# Reading a Binder Interface on an Acinetobacter DUF3108 Protein

The surface covered here is a mostly greasy patch with polar and charged edges, built from strands, a helix and the loops between them. It belongs to a DUF3108 domain-containing protein from Acinetobacter, and the binder is a 73-residue miniprotein. Every structure and every effect on binding below comes from computation, not from an experiment.

Target sequence: MNWTAYPSLMLALLGFSLYSPVYAKVYVLQSINNLDEAEFRSSEGNEFKLIKLHQGCRIQARYYLEMENRVFNYTFLHQPPMKQKLLHATQKTFRYHYKDGEEGSLAAVTDVYQHSSEVYKVSDLDVQNEFKKYTALFPIAYLKQCN

Starting binder sequence: RSRRRRIKLVLRKINGELVAFIYLVVSDADIDDDDERRNKRRFRRLLLRLIVALSSSGIPFRTIAVYDDDDDR

The two are predicted to dock like this:
Amino acid sequence: MNWTAYPSLMLALLGFSLYSPVYAKVYVLQSINNLDEAEFRSSEGNEFKLIKLHQGCRIQARYYLEMENRVFNYTFLHQPPMKQKLLHATQKTFRYHYKDGEEGSLAAVTDVYQHSSEVYKVSDLDVQNEFKKYTALFPIAYLKQCN
Amino acid sequence: RSRRRRIKLVLRKINGELVAFIYLVVSDADIDDDDERRNKRRFRRLLLRLIVALSSSGIPFRTIAVYDDDDDR
């Protein structure tokens, strides 16, 4: 391989990367799995994600139970210097279809479906308190990016 | 008897559509009760996360039980 044959091609590829706009990409800032504290414990584990949105962030808290999983989504904006403003809060419950006669066996799951969905009133004090509980899981350096 | 469980995921294109095959592999193991309990818990959690991830991605899946016999090749 000739070492001199490709330097201009490599610079061109880097140049295209540099001019690409960073457009509204949704991505995970941090993820916490299987947190083993009583307040967050569930029989089959848990998963907490801080997700950067185009504006603000979303905290997704998923709890795996014996026959279902529940997911809570909190969409919020960082308000300098240290506050997080809740914009939207939901809960969804997902359950499993099983092969006939094998209900309850994870090896027999054929599909996952949404069993229920609820939109919470963000002004509700209990909803605000749960949101604050979840924001406390993530370092402030990440929460400050949620603008 | 003590058993070790693991998951093998195989993605295949069938008629232009992506399908996931989840092999649930069980083998006999010389492990104590605590190690077997921890392995079973990790296996269930991994299986659940996999099922949820595939479903959320719109990828149909099928689970297949496999007993791994050490007498085979």
């Amino acid at each position: 391989m000739n070492w001199t044959a490709y330097p201009s091609l490599m610079l061109a590829l880097l140049g295209f990367s540099l001019y690409s706009p960073v457009y509204a990409k949704v991505y995970v800032l941090q993820s916490i799995n299987n947190l083993d504290e009583a307040e967050f414990r569930s029989s089959e584990g848990n998963e907490f994600k801080l997700i950067k949105l185009h504006q603000g962030c979303r905290i997704q808290a998923r709890y795996y139970l014996e026959m279902e999983n529940r997911v809570f989504n909190y969409t919020f904006l960082h308000q300098p210097p240290m506050k997080q403003k809740l914009l939207h809060a939901t809960q969804k419950t997902f359950r499993y279809h099983y092969k006939d006669g094998e209900e309850g066996s994870l090896a027999a799951v054929t599909d996952v479906y949404q069993h229920s969905s609820e939109v919470y009133k963000v002004s509700d004090l209990d909803v605000q308190n749960e949101f604050k509980k979840y924001t406390a899981l993530f370092p402030i350096a990440y929460l400050k990016q949620c603008n | 008897r003590s058993r070790r469980r693991r998951i093998k995921l195989v993605l295949r294109k069938i008629n232009g559509e992506l399908v996931a095959f989840i092999y649930l592999v069980v083998s006999d193991a010389d492990i104590d009760d605590d190690d077997e309990r921890r392995n079973k818990r990790r296996f269930r959690r991994l299986l659940l996360r996999l099922i949820v991830a595939l479903s959320s991605s719109g990828i149909p899946f099928r689970t297949i039980a496999v007993y791994d016999d050490d007498d085979d090749r």

On the target, Leu106, Ala107, Val109 and Val112 supply much of the grease, Tyr64 and Tyr96 add aromatic rings, and Asn34, Glu44 and Arg62 bring polarity and charge. The binder faces them with one long helix and two of its strands. Each variant is compared with the running best, which at first is the starting design. A variant replaces it only when its predicted binding is better.

## The third strand and the end of the helix

Binder Ser55, late in the helix, hydrogen-bonds to the backbone of the target's Val112 and rests against it. Binder Phe61, on the third strand, covers the target's Val109, Thr110 and Asp111. Does Ser55Lys + Phe61Val give this binder better predicted affinity for the target than the running best has?

No, much poorer affinity is predicted, and the starting design stays the running best. The model can't place this variant reliably, so its new contacts can't be read. Losing the large aromatic ring may contribute, as may the long charged lysine; the pair doesn't separate them.

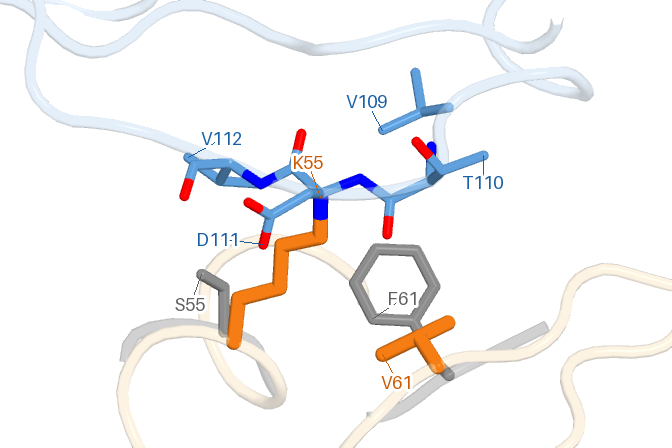
Phe61Val and Ser55Lys, laid onto the earlier design's pose: old side chains gray, new ones orange, and the target's Val109, Thr110, Asp111 and Val112 blue. The close-ups each come from a single predicted structure, whose polar contacts are dashed; the discussion ignores those that don't recur across predictions.

Thr63 is also on the binder's third strand, where its side chain hydrogen-bonds to the backbone of the target's Ala107. Would one expect the Thr63Ala variant to bind the target less well than the running best?

No, comparable binding is predicted, and the running best is unchanged. Ala63 only grazes the target's Lys99 and Ala107. Alanine's side chain can't hydrogen-bond, so the lost bond probably counts for little here.

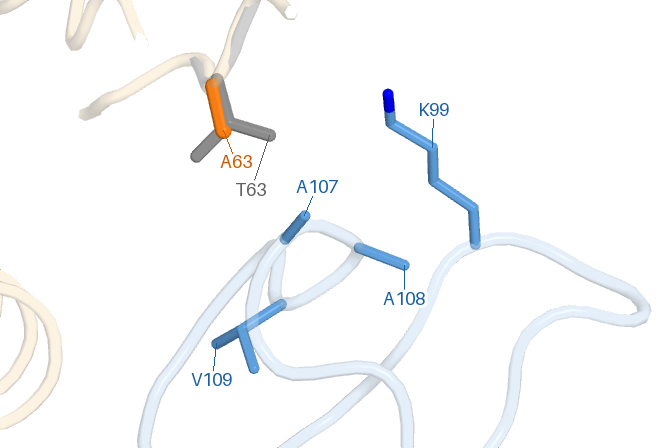
Thr63Ala beside the target's Lys99, Ala107, Ala108 and Val109.

## Away from the contact face, and one turn along the helix

Four binder residues have no lasting contact with the target: Val10 on the first strand, Asn15 in a loop, Glu17 on the second strand and Arg42 in the helix. How does predicted binding shift, if at all, with the Val10Pro + Asn15Gly + Glu17Arg + Arg42Glu variant?

It doesn't shift noticeably, and the running best remains. None of the new residues reaches the target either, which fits the small effect. Elsewhere, Ser55 loses its hydrogen bond to Val112 and Phe61 loses its contact with Asp111.

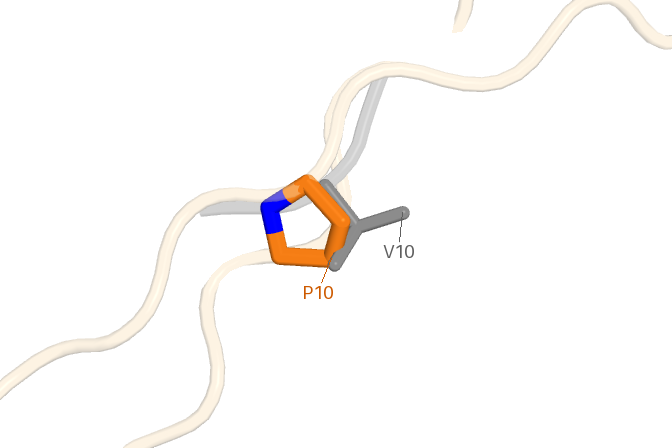
Val10Pro, with no target residue close enough to be drawn.

Val10 comes up again, now with Ser56, a helix residue that makes no steady contact with the target. Does Val10Glu + Ser56Glu give this binder better predicted affinity than the running best has?

Yes, better affinity is predicted, and both mutations are carried forward. Glu56 forms a salt bridge with the target's Arg62, a natural match of opposite charges, while Glu10 still touches nothing. The salt bridge is a likely source of the gain, though the two mutations aren't tested apart. Ser55 gives up its hydrogen bond to Val112 but still rests against it.

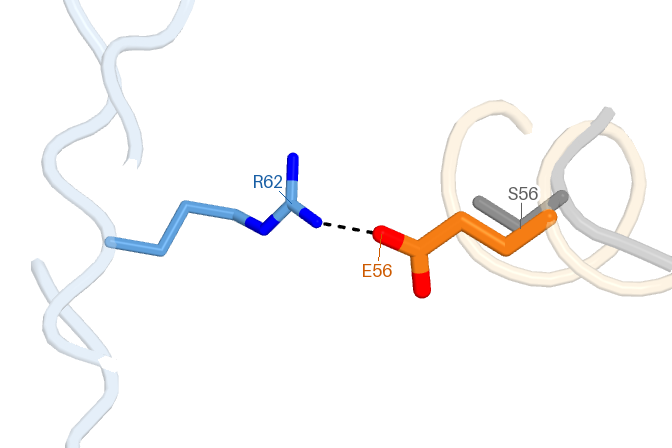
Ser56Glu beside the target's Arg62.

## The middle of the helix

In the running best, binder Leu48 nestles among the target's Glu44, Tyr64, Tyr96 and Leu106. Ile51 meets Val109, Glu56 pairs with Arg62, and Phe61 covers Val109, Thr110 and Asp111. Would one expect the Leu48Val + Ile51Ala + Glu56Leu + Phe61His variant to bind the target less well than the running best?

Yes, the predicted binding is much weaker, and none of the four is kept. The modelled pose is too uncertain to show what the new residues touch. Two greasy side chains shrink and a useful charge disappears, any of which may hurt, but no single mutation can be blamed.

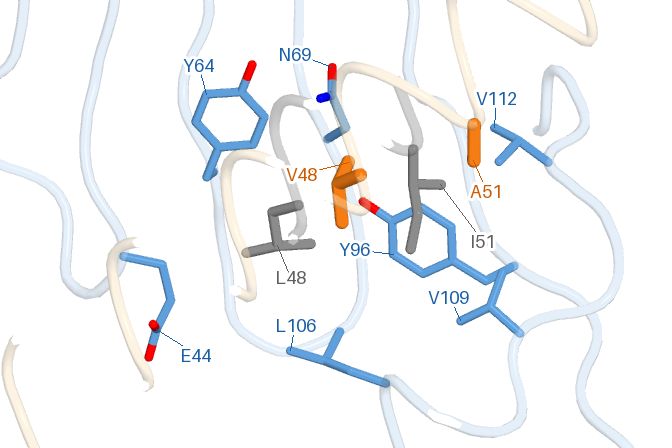
Leu48Val and Ile51Ala among the target's Glu44, Tyr64, Asn69, Tyr96, Leu106, Val109 and Val112.

Leu47, on the binder's helix, lies against the target's Leu106. How does predicted binding shift, if at all, with the Leu47Ile variant?

It stays about level, so leucine remains in the running best. Ile47 keeps the contact with Leu106, and neighboring Ile51 also reaches Val112. Leucine and isoleucine are equally greasy and alike in size, which probably explains the near tie.

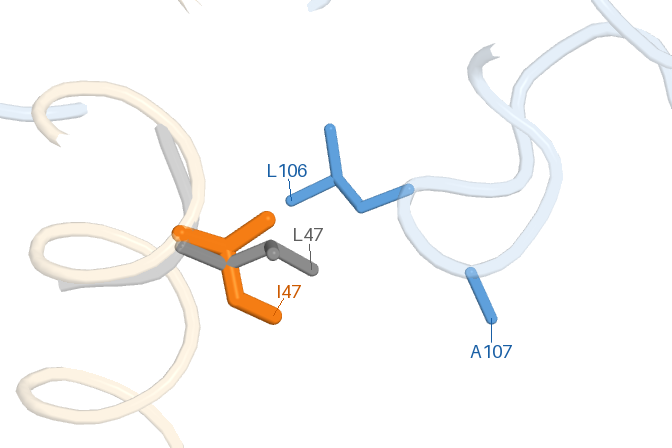
Leu47Ile beside the target's Leu106 and Ala107.

Ile51, one helical turn further on, touches only the target's Val109. Does Ile51Phe give this binder better predicted affinity than the running best has?

Yes, better affinity is predicted, and Phe51 joins the running best. It meets both Leu106 and Val109. The larger aromatic side chain likely covers more of the greasy surface, and as the only mutation it can take the credit.

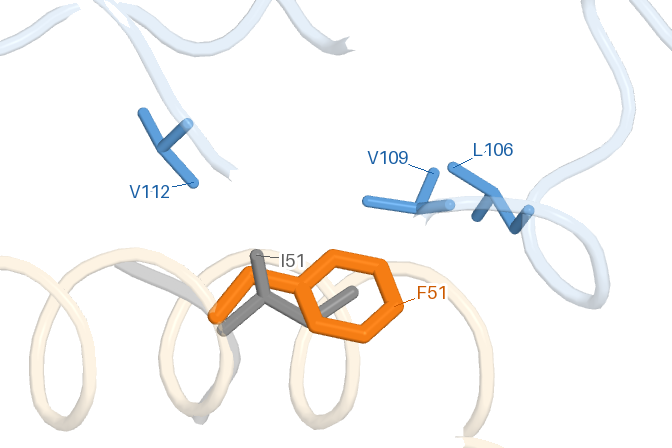
Ile51Phe beside the target's Leu106, Val109 and Val112.

## Strands and helix around Leu106 and Ala107

Leu24, on the binder's second strand, sits against the target's Ala107, while Phe61 covers Val109, Thr110 and Asp111. Would one expect the Leu24Lys + Phe61Ile variant to bind the target less well than the running best?

Yes, the predicted binding is far weaker, and the running best holds. No dependable pose emerges to show the new contacts. A charged lysine suits a greasy spot poorly, and isoleucine lacks phenylalanine's ring, but the two effects can't be told apart.

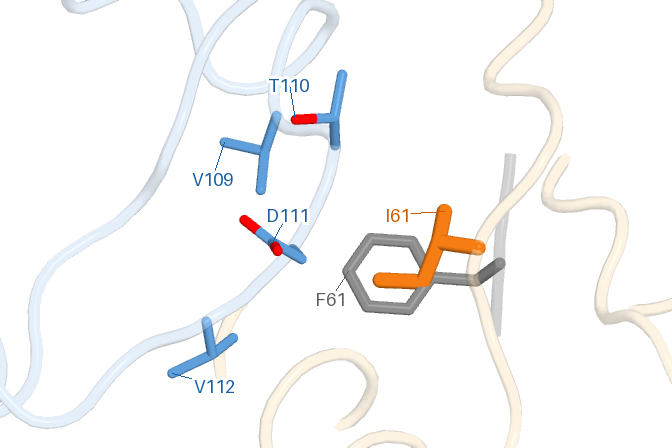
Phe61Ile, laid onto the earlier design's pose, with the target's Val109, Thr110, Asp111 and Val112.

Arg44, in the binder's helix, forms a salt bridge with the target's Glu44 and touches Leu106. Leu48 touches Glu44, Tyr64, Tyr96 and Leu106. How does predicted binding shift, if at all, with the Arg44Leu + Leu48Ala variant?

It shifts sharply downward, and neither mutation is kept. Again the pose is too doubtful to read. Leucine can't replace arginine's charge opposite Glu44, a plausible part of the loss, though Leu48Ala may share in it.

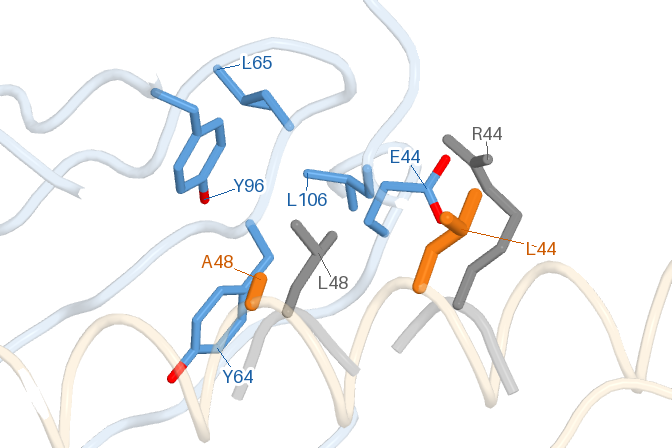
Leu48Ala and Arg44Leu among the target's Glu44, Tyr64, Leu65, Tyr96 and Leu106.

Arg49, also in the helix, hydrogen-bonds to the target's Asn34 and to the backbone of Asn46, and lies against Tyr64. Thr63 hydrogen-bonds to the backbone of Ala107. Does Arg49Ala + Thr63Arg give this binder better predicted affinity than the running best has?

No, much poorer affinity is predicted, and the running best stands. The new contacts can't be trusted. Alanine can't supply Arg49's side-chain hydrogen bonds, which may matter, but the bulky, charged Arg63 arrives at the same time.

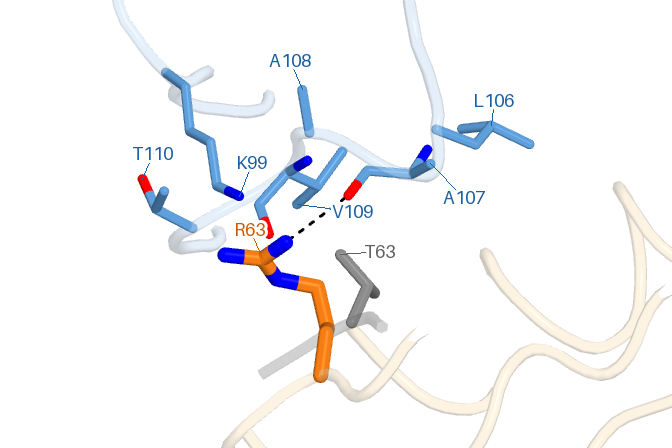
Thr63Arg among the target's Lys99, Leu106, Ala107, Ala108, Val109 and Thr110.

Leu24 still sits against Ala107, and Phe51 against Leu106 and Val109. Would one expect the Leu24Val + Phe51Leu variant to bind the target less well than the running best?

Yes, the predicted binding is far weaker, so both original residues stay. The binder moves on the target. Val24 keeps Ala107, but Leu51 keeps only Val109. Phe61 gains Val112, and Thr63 gains two hydrogen bonds, from its backbone to Lys99 and from its side chain to the backbone of Val109. These gains evidently don't compensate; the smaller residue at 51 may be part of the reason.

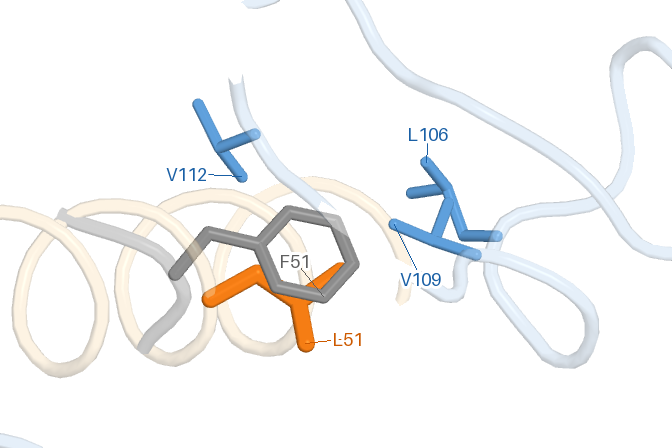
Phe51Leu, with the old binder laid onto the new pose, beside the target's Leu106, Val109 and Val112.

## The helix from residue 47 to residue 52

Leu47 touches the target's Leu106, and Leu48 touches Glu44, Tyr64, Tyr96 and Leu106. How does predicted binding shift, if at all, with the Leu47Ala + Leu48Pro variant?

It barely moves, and the running best is retained. Ala47 still meets Leu106, while Pro48 keeps Tyr64 and Leu106 only. Val52 loses Tyr64, but Leu24 reaches Leu106, Phe51 reaches Tyr96, and Arg49 hydrogen-bonds to the backbone of Glu44. The new contacts may offset the lost ones.

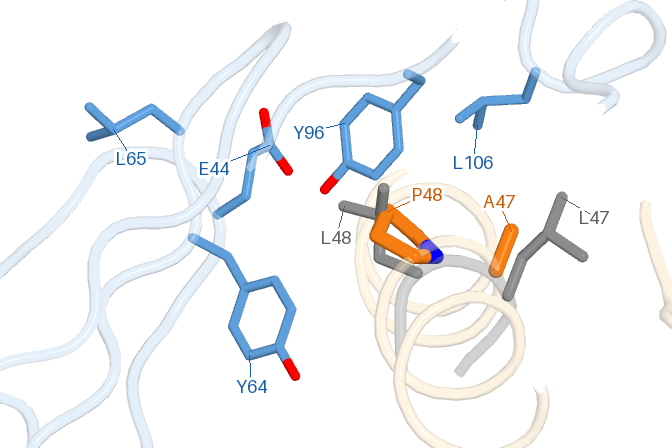
Leu48Pro and Leu47Ala among the target's Glu44, Tyr64, Leu65, Tyr96 and Leu106.

Arg49 returns, this time by itself, with its hydrogen bonds to Asn34 and the backbone of Asn46 and its contact with Tyr64. Does Arg49Leu give this binder better predicted affinity than the running best has?

No, much poorer affinity is predicted, and arginine stays. Leu49 merely brushes Tyr64, and the pose shifts. Arg45 picks up a hydrogen bond to Asn34 and Phe61 reaches Val112, without rescuing the prediction. Leucine's side chain can't hydrogen-bond, which is the likely problem.

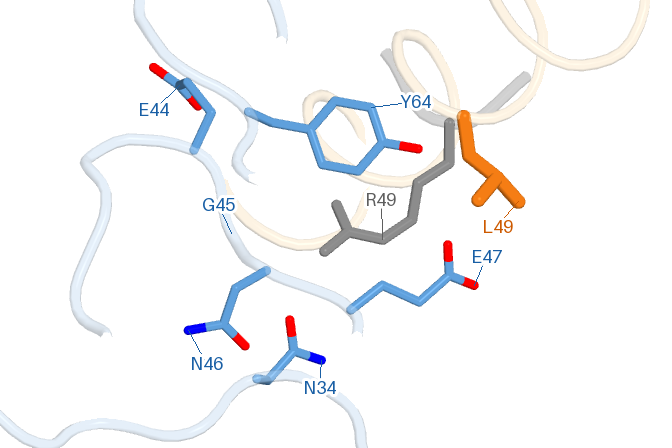
Arg49Leu among the target's Asn34, Glu44, Gly45, Asn46, Glu47 and Tyr64.

Phe51 touches the target's Leu106 and Val109, and Phe61 covers Val109, Thr110 and Asp111. Would one expect the Phe51Leu + Phe61Val variant to bind the target less well than the running best?

Yes, the predicted binding is far weaker, and both phenylalanines remain. Leu51 keeps Val109 but not Leu106, and Val61 has no lasting contact. Both replacements are smaller and lack a ring, so lost greasy coverage is a reasonable suspect.

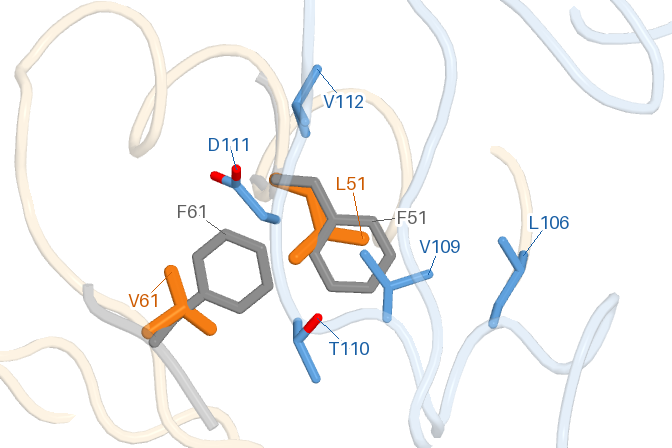
Phe51Leu and Phe61Val among the target's Leu106, Val109, Thr110, Asp111 and Val112.

Val52, in the helix, touches the target's Tyr64. How does predicted binding shift, if at all, with the Val52Met variant?

It doesn't shift appreciably, and the running best keeps its valine. Met52 trades Tyr64 for Asn69, Phe94 and Val112. Arg49 adds a hydrogen bond to the backbone of Glu44, and Phe61 reaches Val112. The contacts don't explain why these additions bring no predicted gain.

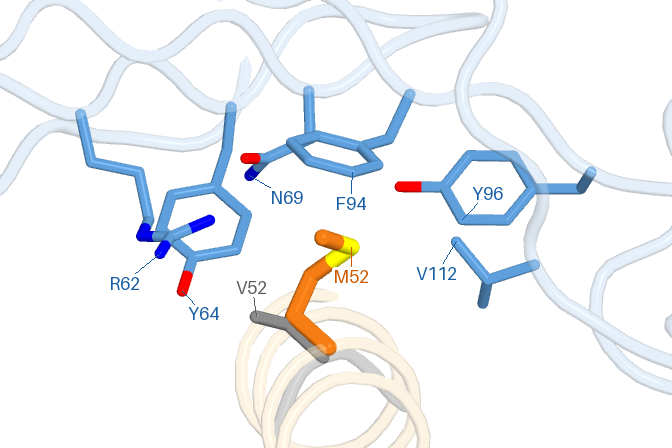
Val52Met among the target's Arg62, Tyr64, Asn69, Phe94, Tyr96 and Val112.

## The helix beside Glu44

Binder Arg44 pairs with the target's Glu44 and touches Leu106. Does Arg44Tyr give this binder better predicted affinity than the running best has?

No, poorer affinity is predicted, and arginine is kept. Tyr44 still touches Leu106, but the salt bridge is gone. Tyrosine normally carries no charge to offer Glu44, which likely accounts for the loss.

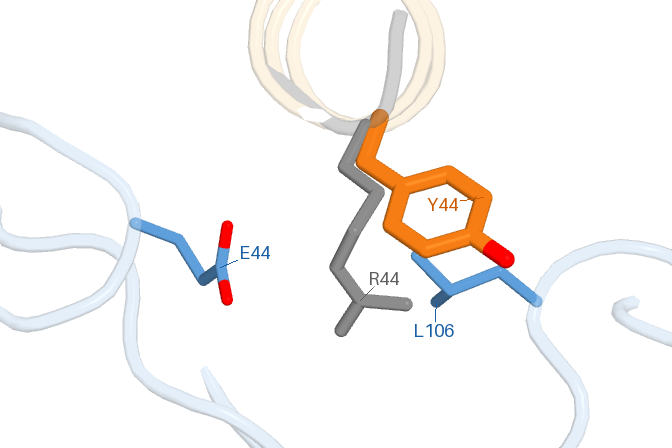
Arg44Tyr beside the target's Glu44 and Leu106.

Leu48 touches Glu44, Tyr64, Tyr96 and Leu106, and Val52 touches Tyr64. Val25 and Tyr67, on the binder's second and third strands, have no steady target contact. Would one expect the Val25Ile + Leu48Arg + Val52Met + Tyr67Glu variant to bind the target less well than the running best?

No, better binding is predicted, and all four mutations are carried forward. Arg48 forms a salt bridge with Glu44, hydrogen-bonds to Tyr96 and to the backbones of Leu65 and Glu66, and stays against Tyr64 and Leu106. Met52 meets Asn69 and Phe94, Arg45 gains Gly45, and Phe51 gains Tyr96. Arg48's positive charge near Glu44 probably helps, but it isn't tested alone.

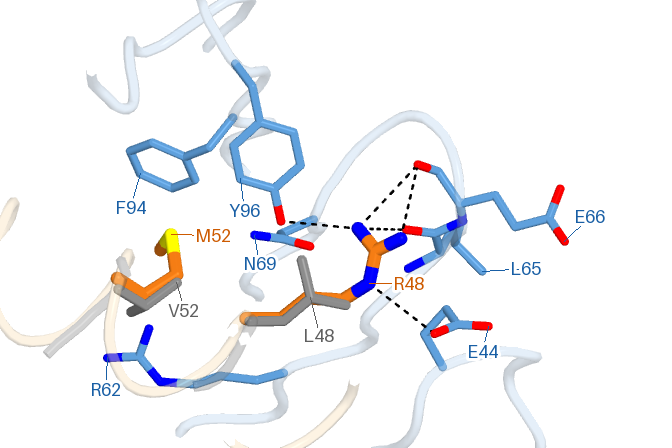
Leu48Arg and Val52Met among the target's Glu44, Arg62, Leu65, Glu66, Asn69, Phe94 and Tyr96.

Now Arg45 touches the target's Glu44 and Gly45, and Arg48 holds the contacts just described. Phe51 meets Tyr96 and Val109, and Phe61 covers Val109 through Val112. How does predicted binding shift, if at all, with the Arg45Glu + Arg48Ile + Phe51Arg + Phe61Leu variant?

It shifts steeply downward, and the running best survives. No trustworthy pose shows the new contacts. Placing Glu45 near the target's Glu44 invites repulsion, one possible cause among four.

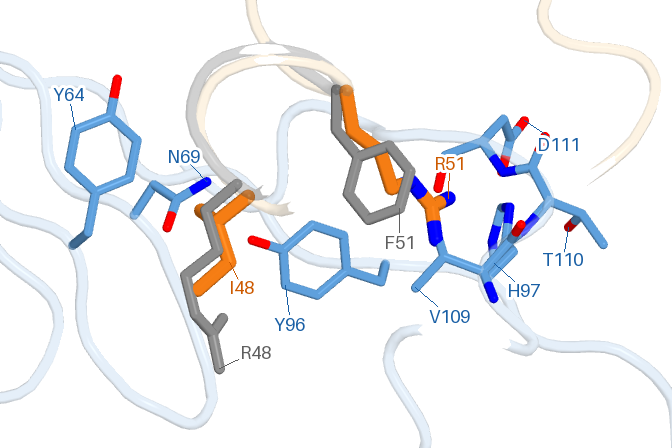
Arg48Ile and Phe51Arg, laid onto the earlier design's pose, with the target's Tyr64, Asn69, Tyr96, His97, Val109, Thr110 and Asp111.

The overall best is therefore the variant that adds Val25Ile + Leu48Arg + Val52Met + Tyr67Glu to the earlier Val10Glu, Ser56Glu and Ile51Phe. Its predicted binding is far better than the starting design's.

Final binder sequence: RSRRRRIKLELRKINGELVAFIYLIVSDADIDDDDERRNKRRFRRLLRRLFMALSESGIPFRTIAVEDDDDDR

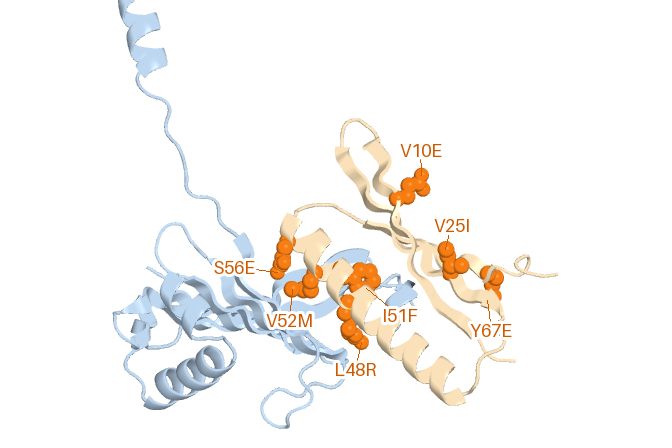
The whole final complex, target pale blue and binder pale orange, with side chains that differ from the start as orange spheres.

## What this target wants from a binder

The predictions favor a helix that is positive where it meets the target's Glu44 and greasy where it meets Val109. Arg49 and Arg44 have the clearest support, since changing either one alone lowers predicted binding, severely at 49. Arg48 looks valuable too, though it arrives in a group.

Position 51 favors a large aromatic: phenylalanine is predicted to beat isoleucine in a direct comparison, and alanine, leucine and arginine appear there only in variants predicted to fare far worse, always alongside other mutations. Phe61 seems equally worth keeping. Valine, histidine, isoleucine and leucine all appear there in variants with much poorer predicted binding, but never alone. Position 24 probably wants a greasy residue, on similarly shared evidence, and Glu56 is a sensible partner for Arg62.

Other positions look more forgiving. Leucine or isoleucine serves at 47, valine or methionine at 52, and Thr63 can become alanine with little predicted cost. What the predictions advise against is removing the arginines near Glu44 and Asn34 or trimming the aromatic cover over Val109. They also hint, from one grouped variant, that a negative charge beside Glu44 is best avoided.